The target is a GIY-YIG catalytic domain-containing protein from Micrococcales.

Target sequence: MSLAAKQLLRPASLVRVNDAGTAPKQMGVYGWWFEPGCLPTPVLPHPTADGFELLYVGIAPRKPAVVGSSSKSQLRARLATHARKDASRSTLRLTLGVLLSDELDLTAGMHRGRVNWGPVGEQALTAWMRQHARISWVVDSAPWIVEEELLESVPLPLNISGKDGPFTQSLSVRRQQTRSTARAQL

Starting binder sequence: MTKEEKIDLLVEAYKQQREPWAKFLKELGVRYGPSSGSYEFFIPMTPEQLKALRANYAKWSDETLDLLLS

Co-folded model of the target and the binder:
């Protein structure tokens, strides 16, 4: 396991979601940490720090598809998108909203052909994230390698791509139902 | 099974999952727990932490708790 992956699993400190803007404008891997039981996720050996569980990881930038292509995606921009934008720009926000829709009274809508929770719903989700989530990051020049190591080594139930099981299937179905509901608006 | 019994099972399962994670970090030579510098591979949950965990599980429906127990 790489040094960067080990460092992400054991952060020196967790950063409040409201302080996502302190992340560097550099490439890297990031983690989203949640209070135990605040999300209806499986009981698994999740990484822990300061009483929070690591449930989601991401990278900036994504692996280049074409040799020589340049991505300008960086930790600060990507973390800000998750922390302050909307579910149409953040798969994490879509997933959290699906899991929290009853608790936060969220209703999906369409904005410019994309699903989100609307202004009130997105604000409620942002407030929830500020209270119940924390973030960490590690600067790294090939973050897609670090992401692969993490996805193979720890549970990460909110990273559902390519996974199976009752929780993953339920979440995938609920995300599809959310999109269908949004498209069927009167 | 009552909702309280489901929560009891989830709390017990959560307590048991902390040991495999602590062992994994120790094998990697990675510090875990509070930033105070403890390298212990297992830190028992406090009564306050357990109460908070139970309160969080209590907010989920029976259907959701059944999914978590499956």
């Amino acid at each position: 396991m790489s040094l960067a992956a080990k460092q992400l699993l054991r952060p020196a400190s967790l950063v409040r979601v409201n302080d996502a803007g302190t992340a560097p404008k550099q490439m890297g891997v990031y983690g989203w940490w949640f209070e135990p039981g605040c999300l209806p996720t499986p009981v698994l050996p999740h990484p822990t720090a300061d009483g929070f569980e690591l449930l989601y990881v991401g990278i900036a930038p994504r692996k280049p598809a074409v040799v020589g292509s340049s991505s300008k995606s960086q930790l600060r921009a990507r973390l800000a998108t998750h922390a302050r934008k909307d579910a149409s720009r953040s798969t994490l926000r879509l997933t959290l909203g699906v899991l929290l829709s009853d608790e936060l009274d969220l209703t999906a809508g369409m904005h410019r052909g994309r699903v989100n929770w609307g202004p009130v719903g997105e604000q409620a989700l942002t407030a929830w994230m500020r209270q119940h989530a924390r973030i960490s990051w590690v600067v790294d020049s090939a973050p897609w390698i670090v992401e692969e190591e993490l996805l193979e080594s720890v549970p990460l139930p909110l990273n559902i791509s390519g996974k199976d099981g009752p929780f993953t299937q339920s979440l995938s179905v609920r995300r599809q139902q959310t999109r269908s509901t949004a498209r069927a608006q009167l | 099974m009552t909702k309280e019994e489901k929560i009891d099972l989830l709390v017990e399962a959560y307590k048991q999952q902390r040991e495999p994670w602590a062992k994994f970090l120790k094998e990697l030579g990675v510090r875990y727990g509070p930033s105070s510098g403890s390298y212990e591979f297992f830190i028992p949950m406090t009564p306050e932490q357990l109460k908070a965990l139970r309160a969080n599980y209590a907010k989920w429906s029976d259907e959701t708790l059944d999914l978590l127990l499956s």

All structures and changes in binding described here are computational predictions, not measurements.

## Step 1: position 41

Phe41, in binder helix 2, has no steady contact with the target. What does p.Phe41Asp do?

The variant ranks better and becomes the running best. Asp41 makes no steady contact at this stage either, so the contacts leave the gain unexplained.

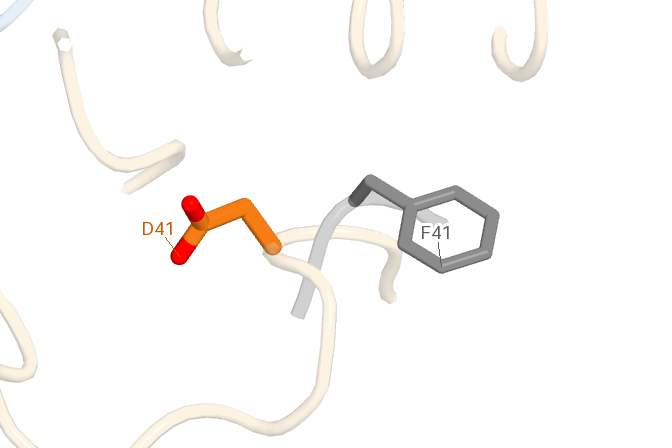
The p.Phe41Asp site, with the old side chain gray and the new one orange; target residues, blue in close-ups, are too distant to appear. Here and below, any dashes link polar atoms that lie close in one sampled model; the discussion ignores those that don't recur across predictions.

## Step 2: positions 17 and 57

Gln17 in binder helix 1 lies against target Val43, Leu44 and Pro45, and Tyr57 in helix 3 against target Gly37. How does p.Gln17Asn/p.Tyr57Met fare?

It ranks worse and is dropped. Asn17 hydrogen-bonds to the Val43 backbone and touches Leu44 but misses Pro45, while Met57 has no steady partner. Despite gains elsewhere, binder Leu53 and Asn56 lose contacts with target Pro36, suggesting that helix 3 sits less snugly.

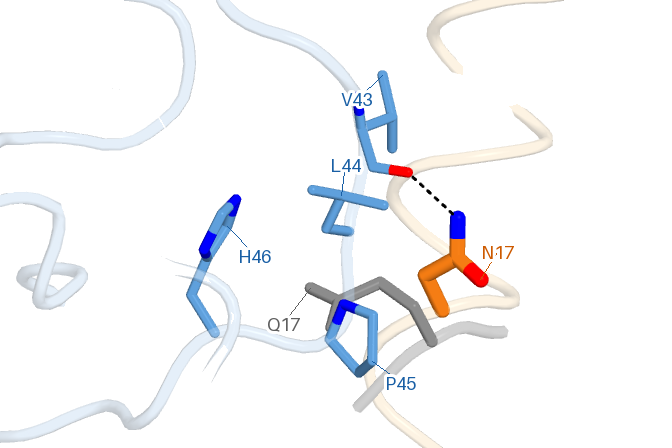
The p.Gln17Asn site with target Val43 to His46.

## Step 3: positions 30 and 56

Binder loop residue Val30 touches target Lys6 and Arg10. Asn56, in binder helix 3, hydrogen-bonds to the backbone of target Pro36 and rests against Gly37 and Cys38. What follows from p.Val30Gln/p.Asn56Phe?

The pair is far inferior by the score and is discarded. No reliable binding arrangement emerges. Phenylalanine cannot supply the amide's hydrogen bond, a plausible cause, though Gln30 may contribute.

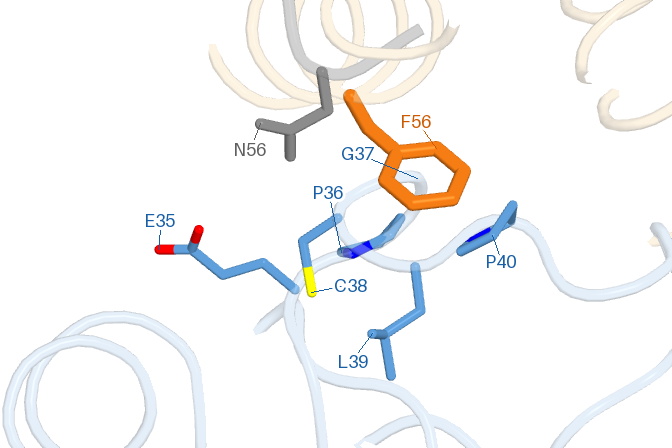
The p.Asn56Phe mutation overlaid on the earlier pose, with target Glu35 to Pro40.

## Step 4: positions 32 and 56

Binder loop residue Tyr32 grazes target Arg10, while binder Asn56 bonds to target Pro36. Where does p.Tyr32Pro/p.Asn56Val rank?

It ranks far worse, so the running best stands. The model cannot place this binder with confidence. Valine has no hydrogen-bonding side chain and proline may distort the loop, but their effects cannot be separated.

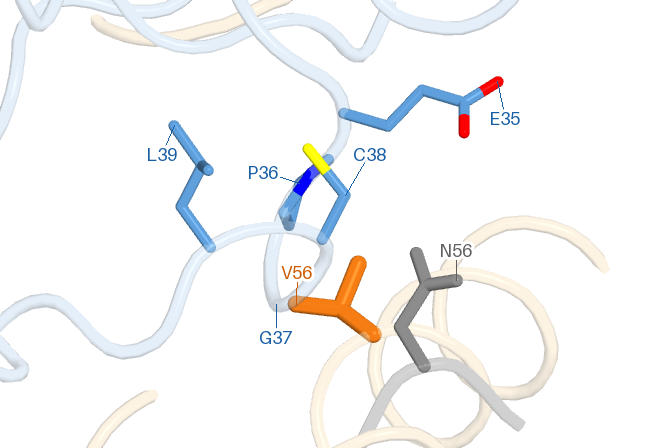
The p.Asn56Val mutation overlaid on the earlier pose, with target Glu35 to Leu39.

## Step 5: position 10

Leu10, in binder helix 1, only brushes target Val43. What happens with p.Leu10Glu?

By the model, the variant is far less likely to bind, and it is dropped. Its position on the target is uncertain. So light a contact hardly explains the loss; perhaps a charge is poorly tolerated beside Val43, or leucine supports the binder's own fold.

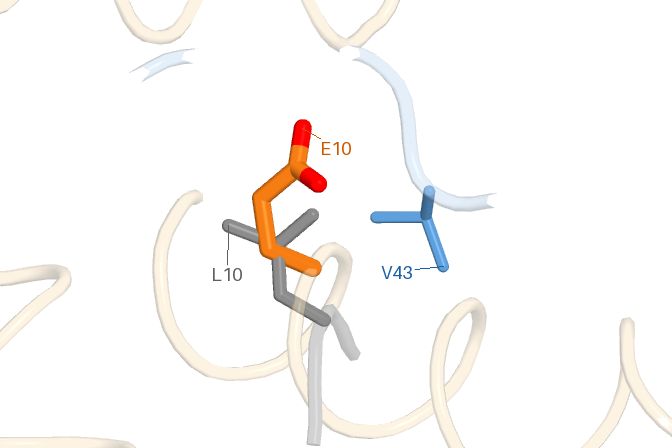
The p.Leu10Glu site with target Val43.

## Step 6: positions 10, 24 and 56

In binder helix 1, Leu10 brushes target Val43 and Phe24 rests on target Val154; binder Asn56 holds the target's Pro36 backbone. How does p.Leu10Val/p.Phe24Leu/p.Asn56Val compare?

It ranks far worse and is set aside. No dependable complex is predicted. Smaller hydrophobic side chains may loosen the packing, and replacing Asn56 is again a suspect.

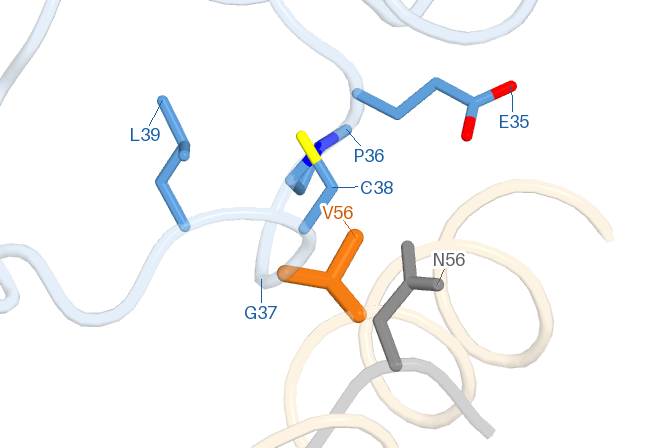
The p.Asn56Val mutation placed on the earlier pose, beside target Glu35 to Leu39.

## Step 7: positions 30 and 59

Binder Val30 touches target Lys6 and Arg10, and Lys59 in helix 3 forms a salt bridge with target Glu103. What does p.Val30Glu/p.Lys59His do?

The result is far inferior by the score, and neither mutation stays. Glu30 finds no steady contact despite the positive charges nearby, and His59 scarcely reaches Glu103. Lost nonpolar packing and a shorter, mostly neutral replacement for lysine could both matter.

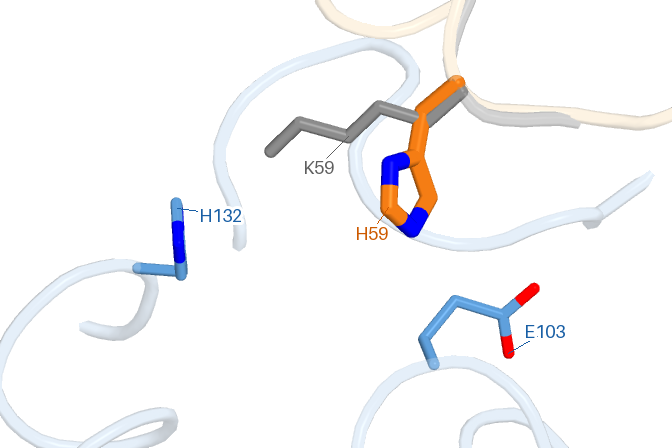
The p.Lys59His site with target Glu103 and His132.

## Step 8: positions 21 and 31

Trp21 in binder helix 1 lies against target Leu9, His46 and Pro47, while binder loop residue Arg31 has no steady partner. How does p.Trp21Glu/p.Arg31Pro fare?

It ranks better, and both mutations carry forward. Glu21 lies along target Pro45 to Pro47 and hydrogen-bonds to the Thr48 backbone. The Pro31 backbone bonds to target Arg10, and binder Val30 gains target Leu9. Proline may steady the loop while removing a positive charge near Arg10, but neither mutation is tested alone.

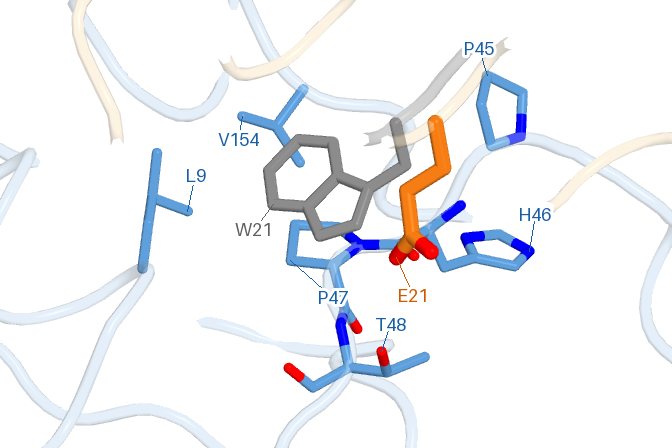
The p.Trp21Glu site with target Leu9, Pro45 to Thr48 and Val154.

## Step 9: positions 57 and 67

Binder Tyr57 rests on target Gly37, and Leu67 in helix 4 grazes target Pro166 and Ser170. What follows from p.Tyr57Arg/p.Leu67Ile?

The model rates binding far less likely, and the pair is discarded. There is no trustworthy placement to inspect. Flexible, charged arginine may substitute poorly for a flat ring against glycine, or branched isoleucine may disturb helix 4.

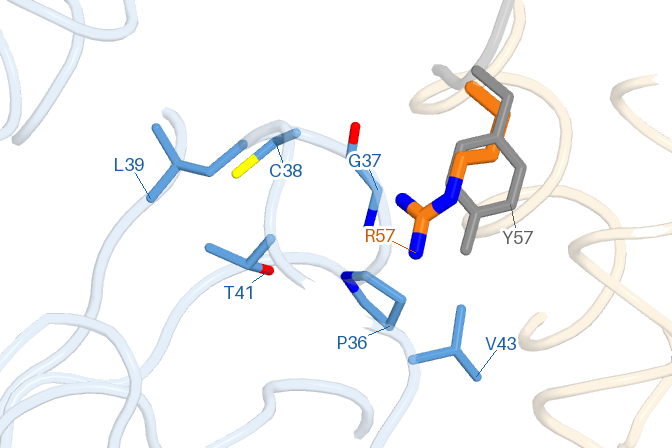
The p.Tyr57Arg mutation overlaid on the earlier pose, with target Pro36 to Leu39, Thr41 and Val43.

## Step 10: position 56

Binder Asn56 bonds to the backbone of target Pro36 and touches Gly37 and Cys38. What does p.Asn56Ser do alone?

It ranks far worse, so asparagine stays. Ser56 keeps only the Gly37 contact; although polar, it is probably too short to reach the Pro36 backbone. This isolates position 56 and suggests that it contributes to the losses in steps 3, 4 and 6.

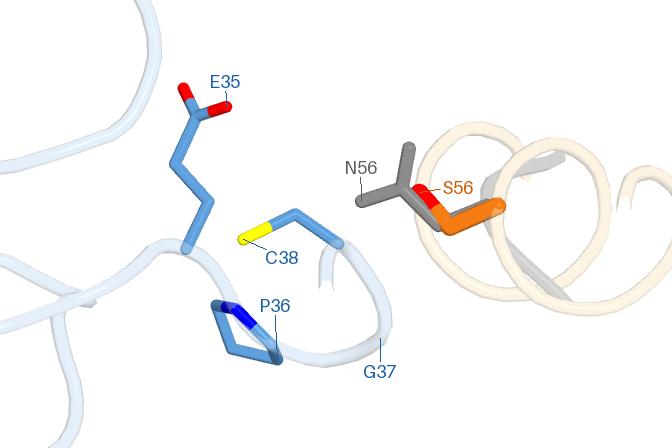
The p.Asn56Ser site with target Glu35 to Cys38.

## Step 11: positions 21 and 56

Binder Glu21 spans target Pro45 to Thr48, and binder Asn56 engages target Pro36 to Cys38. Where does p.Glu21Asp/p.Asn56Ser rank?

It is far inferior by the score and is dropped. Asp21 retains only Pro45 and Ser56 only Gly37, while other contacts shift. Both shorter side chains lose their hydrogen bonds, though serine alone could account for a large fall.

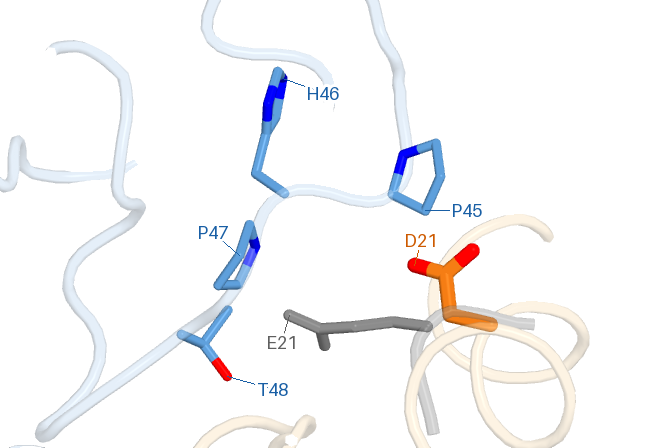
The p.Glu21Asp site with target Pro45 to Thr48.

## Step 12: positions 20, 21 and 28

In binder helix 1, Pro20 has no steady contact, Glu21 spans target Pro45 to Thr48, and Leu28 touches target Met1. How does p.Pro20Ala/p.Glu21Trp/p.Leu28Asn compare?

It is superior by the score and becomes the running best. Ala20 meets Pro45, Trp21 covers target Leu9, Pro45 to Pro47 and Val154, and Asn28 grazes target Lys6. Broader packing and a more regular helix without proline may outweigh lost hydrogen bonds to target Thr48 and Glu53. The credit belongs to the set.

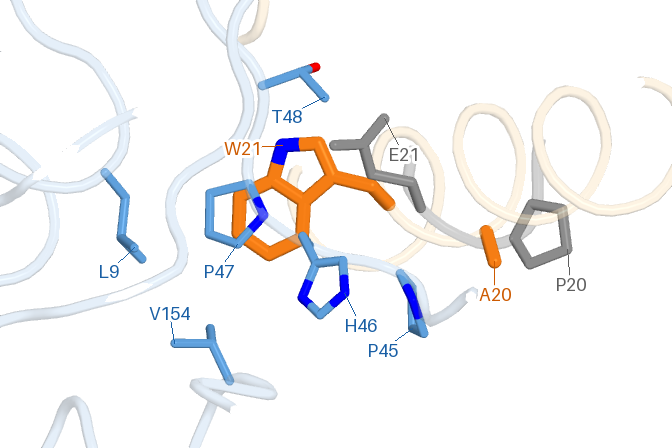
The p.Pro20Ala/p.Glu21Trp sites with target Leu9, Pro45 to Thr48 and Val154.

## Step 13: positions 17 and 60

Binder Gln17 lies along target Val43 to Pro45. Binder loop residue Trp60 hydrogen-bonds to the backbone of target Gly37 and covers Cys38 to Pro40. What does p.Gln17Tyr/p.Trp60Phe do?

It ranks worse and is not kept. Tyr17 retains glutamine's partners, Phe60 keeps only Leu39 and Pro40, and binder Phe24 loses target Ser153. Tyrosine's bulk or the missing indole hydrogen bond could be responsible; this pair cannot tell which.

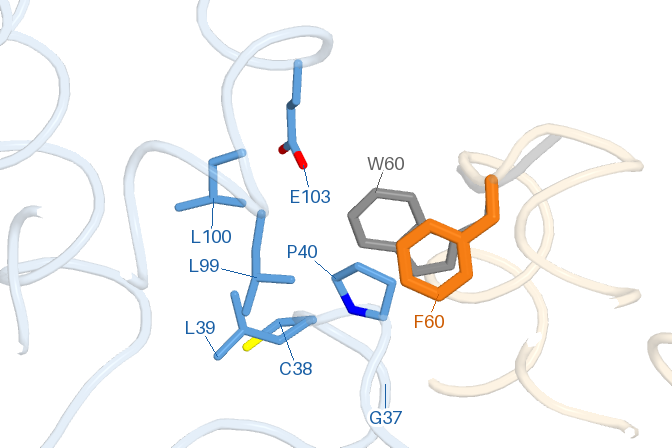
The p.Trp60Phe site with target Gly37 to Pro40, Leu99, Leu100 and Glu103.

## Step 14: positions 30 and 60

Binder Val30 touches target Lys6 and Arg10, and binder Trp60 engages target Gly37 to Pro40. What about p.Val30Phe/p.Trp60Phe?

By the model, this variant is more likely to bind, and both mutations stay. Phe30 adds target Leu9 to valine's partners, while Phe60 again touches Leu39 and Pro40. The larger nonpolar surface at 30 plausibly helps. Since step 13 shares Phe60, the differing outcomes point to positions 17 and 30, leaving Phe60's own effect unknown.

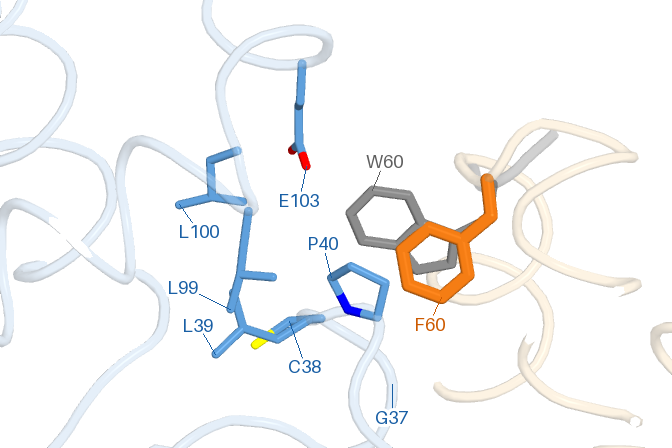
The p.Trp60Phe site beside target Gly37 to Pro40, Leu99, Leu100 and Glu103.

## Step 15: positions 32 and 60

Binder Tyr32 now lacks a steady contact, and binder Phe60 rests on target Leu39 and Pro40. How does p.Tyr32Trp/p.Phe60Asp fare?

It ranks far worse and is discarded. The model settles on no convincing complex. Aspartate probably suits the nonpolar Leu39 and Pro40 surface poorly, although bulky Trp32 may also interfere.

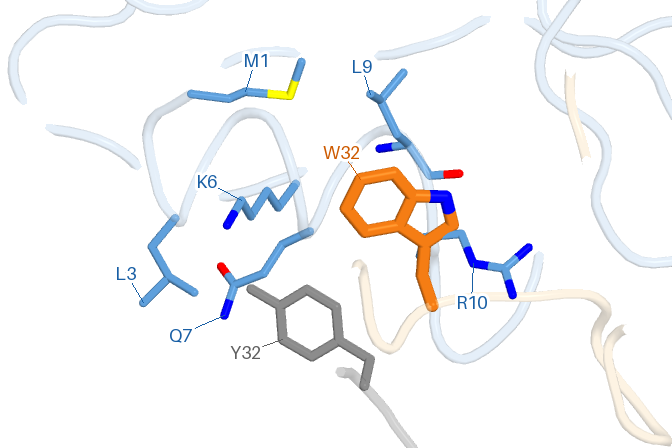
The p.Tyr32Trp mutation overlaid on the earlier pose, with target residues including Lys6, Leu9 and Arg10.

## Step 16: position 53

Leu53, in binder helix 3, sits against target Pro36. What follows from p.Leu53Asn?

Binding becomes far less likely by the model, so leucine stays. Asn53 only skims Pro36. Binder Ala13 gains target Val43, but binder Trp21 loses target Pro45 and Val154. Hydrophobic packing on the proline ring may therefore help seat the whole binder.

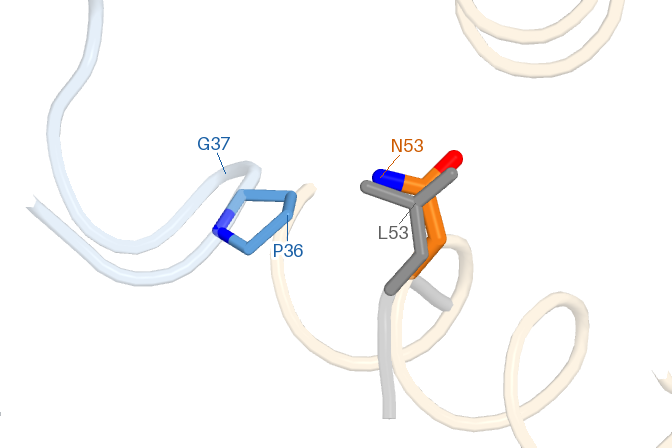
The p.Leu53Asn site with target Pro36 and Gly37.

## What the predictions favor

The overall best is the design from step 14, which ranks far better than the start and has a confidently predicted interface. It carries p.Pro20Ala/p.Leu28Asn/p.Val30Phe/p.Arg31Pro/p.Phe41Asp/p.Trp60Phe.

Final binder sequence: MTKEEKIDLLVEAYKQQREAWAKFLKENGFPYGPSSGSYEDFIPMTPEQLKALRANYAKFSDETLDLLLS

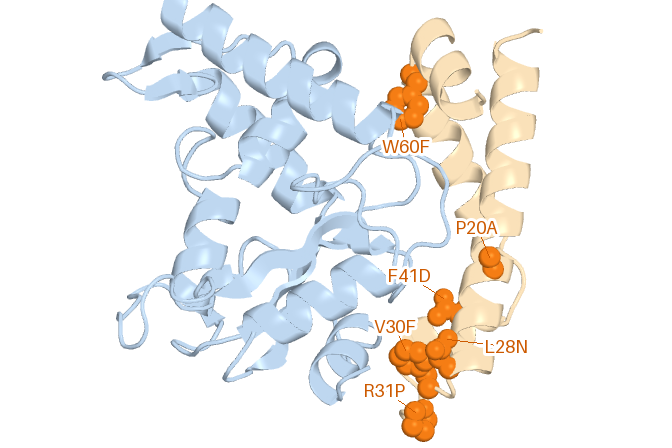
The whole final complex, with the target pale blue, the binder pale orange and side chains that differ from the start as orange spheres.

The predictions favor a binder that follows the target loop from Pro36 to Pro47. Single mutations give the clearest support for binder Asn56, whose amide reaches the Pro36 backbone, and for hydrophobic Leu53 and Leu10. Combined mutations suggest keeping Gln17 along target Val43 to Pro45, aromatic rings at 57 and 60 against target Gly37, Leu39 and Pro40, and positive Lys59 opposite target Glu103.

Binder Ala20, Trp21 and Phe24 supply nonpolar packing around target Pro45 and Val154, though Glu21 also appears in an improved variant. Binder Phe30 covers target Lys6, Leu9 and Arg10. Asp41 is favored over phenylalanine, and in the final complex it forms a salt bridge with target Arg10 and a hydrogen bond to Thr48.

The predictions disfavor replacing Asn56, or putting glutamate at binder position 10 or asparagine at 53. Less certainly, because these changes come with others, they argue against acidic side chains at 30 and 60, arginine at 57 and losing the salt bridge at 59.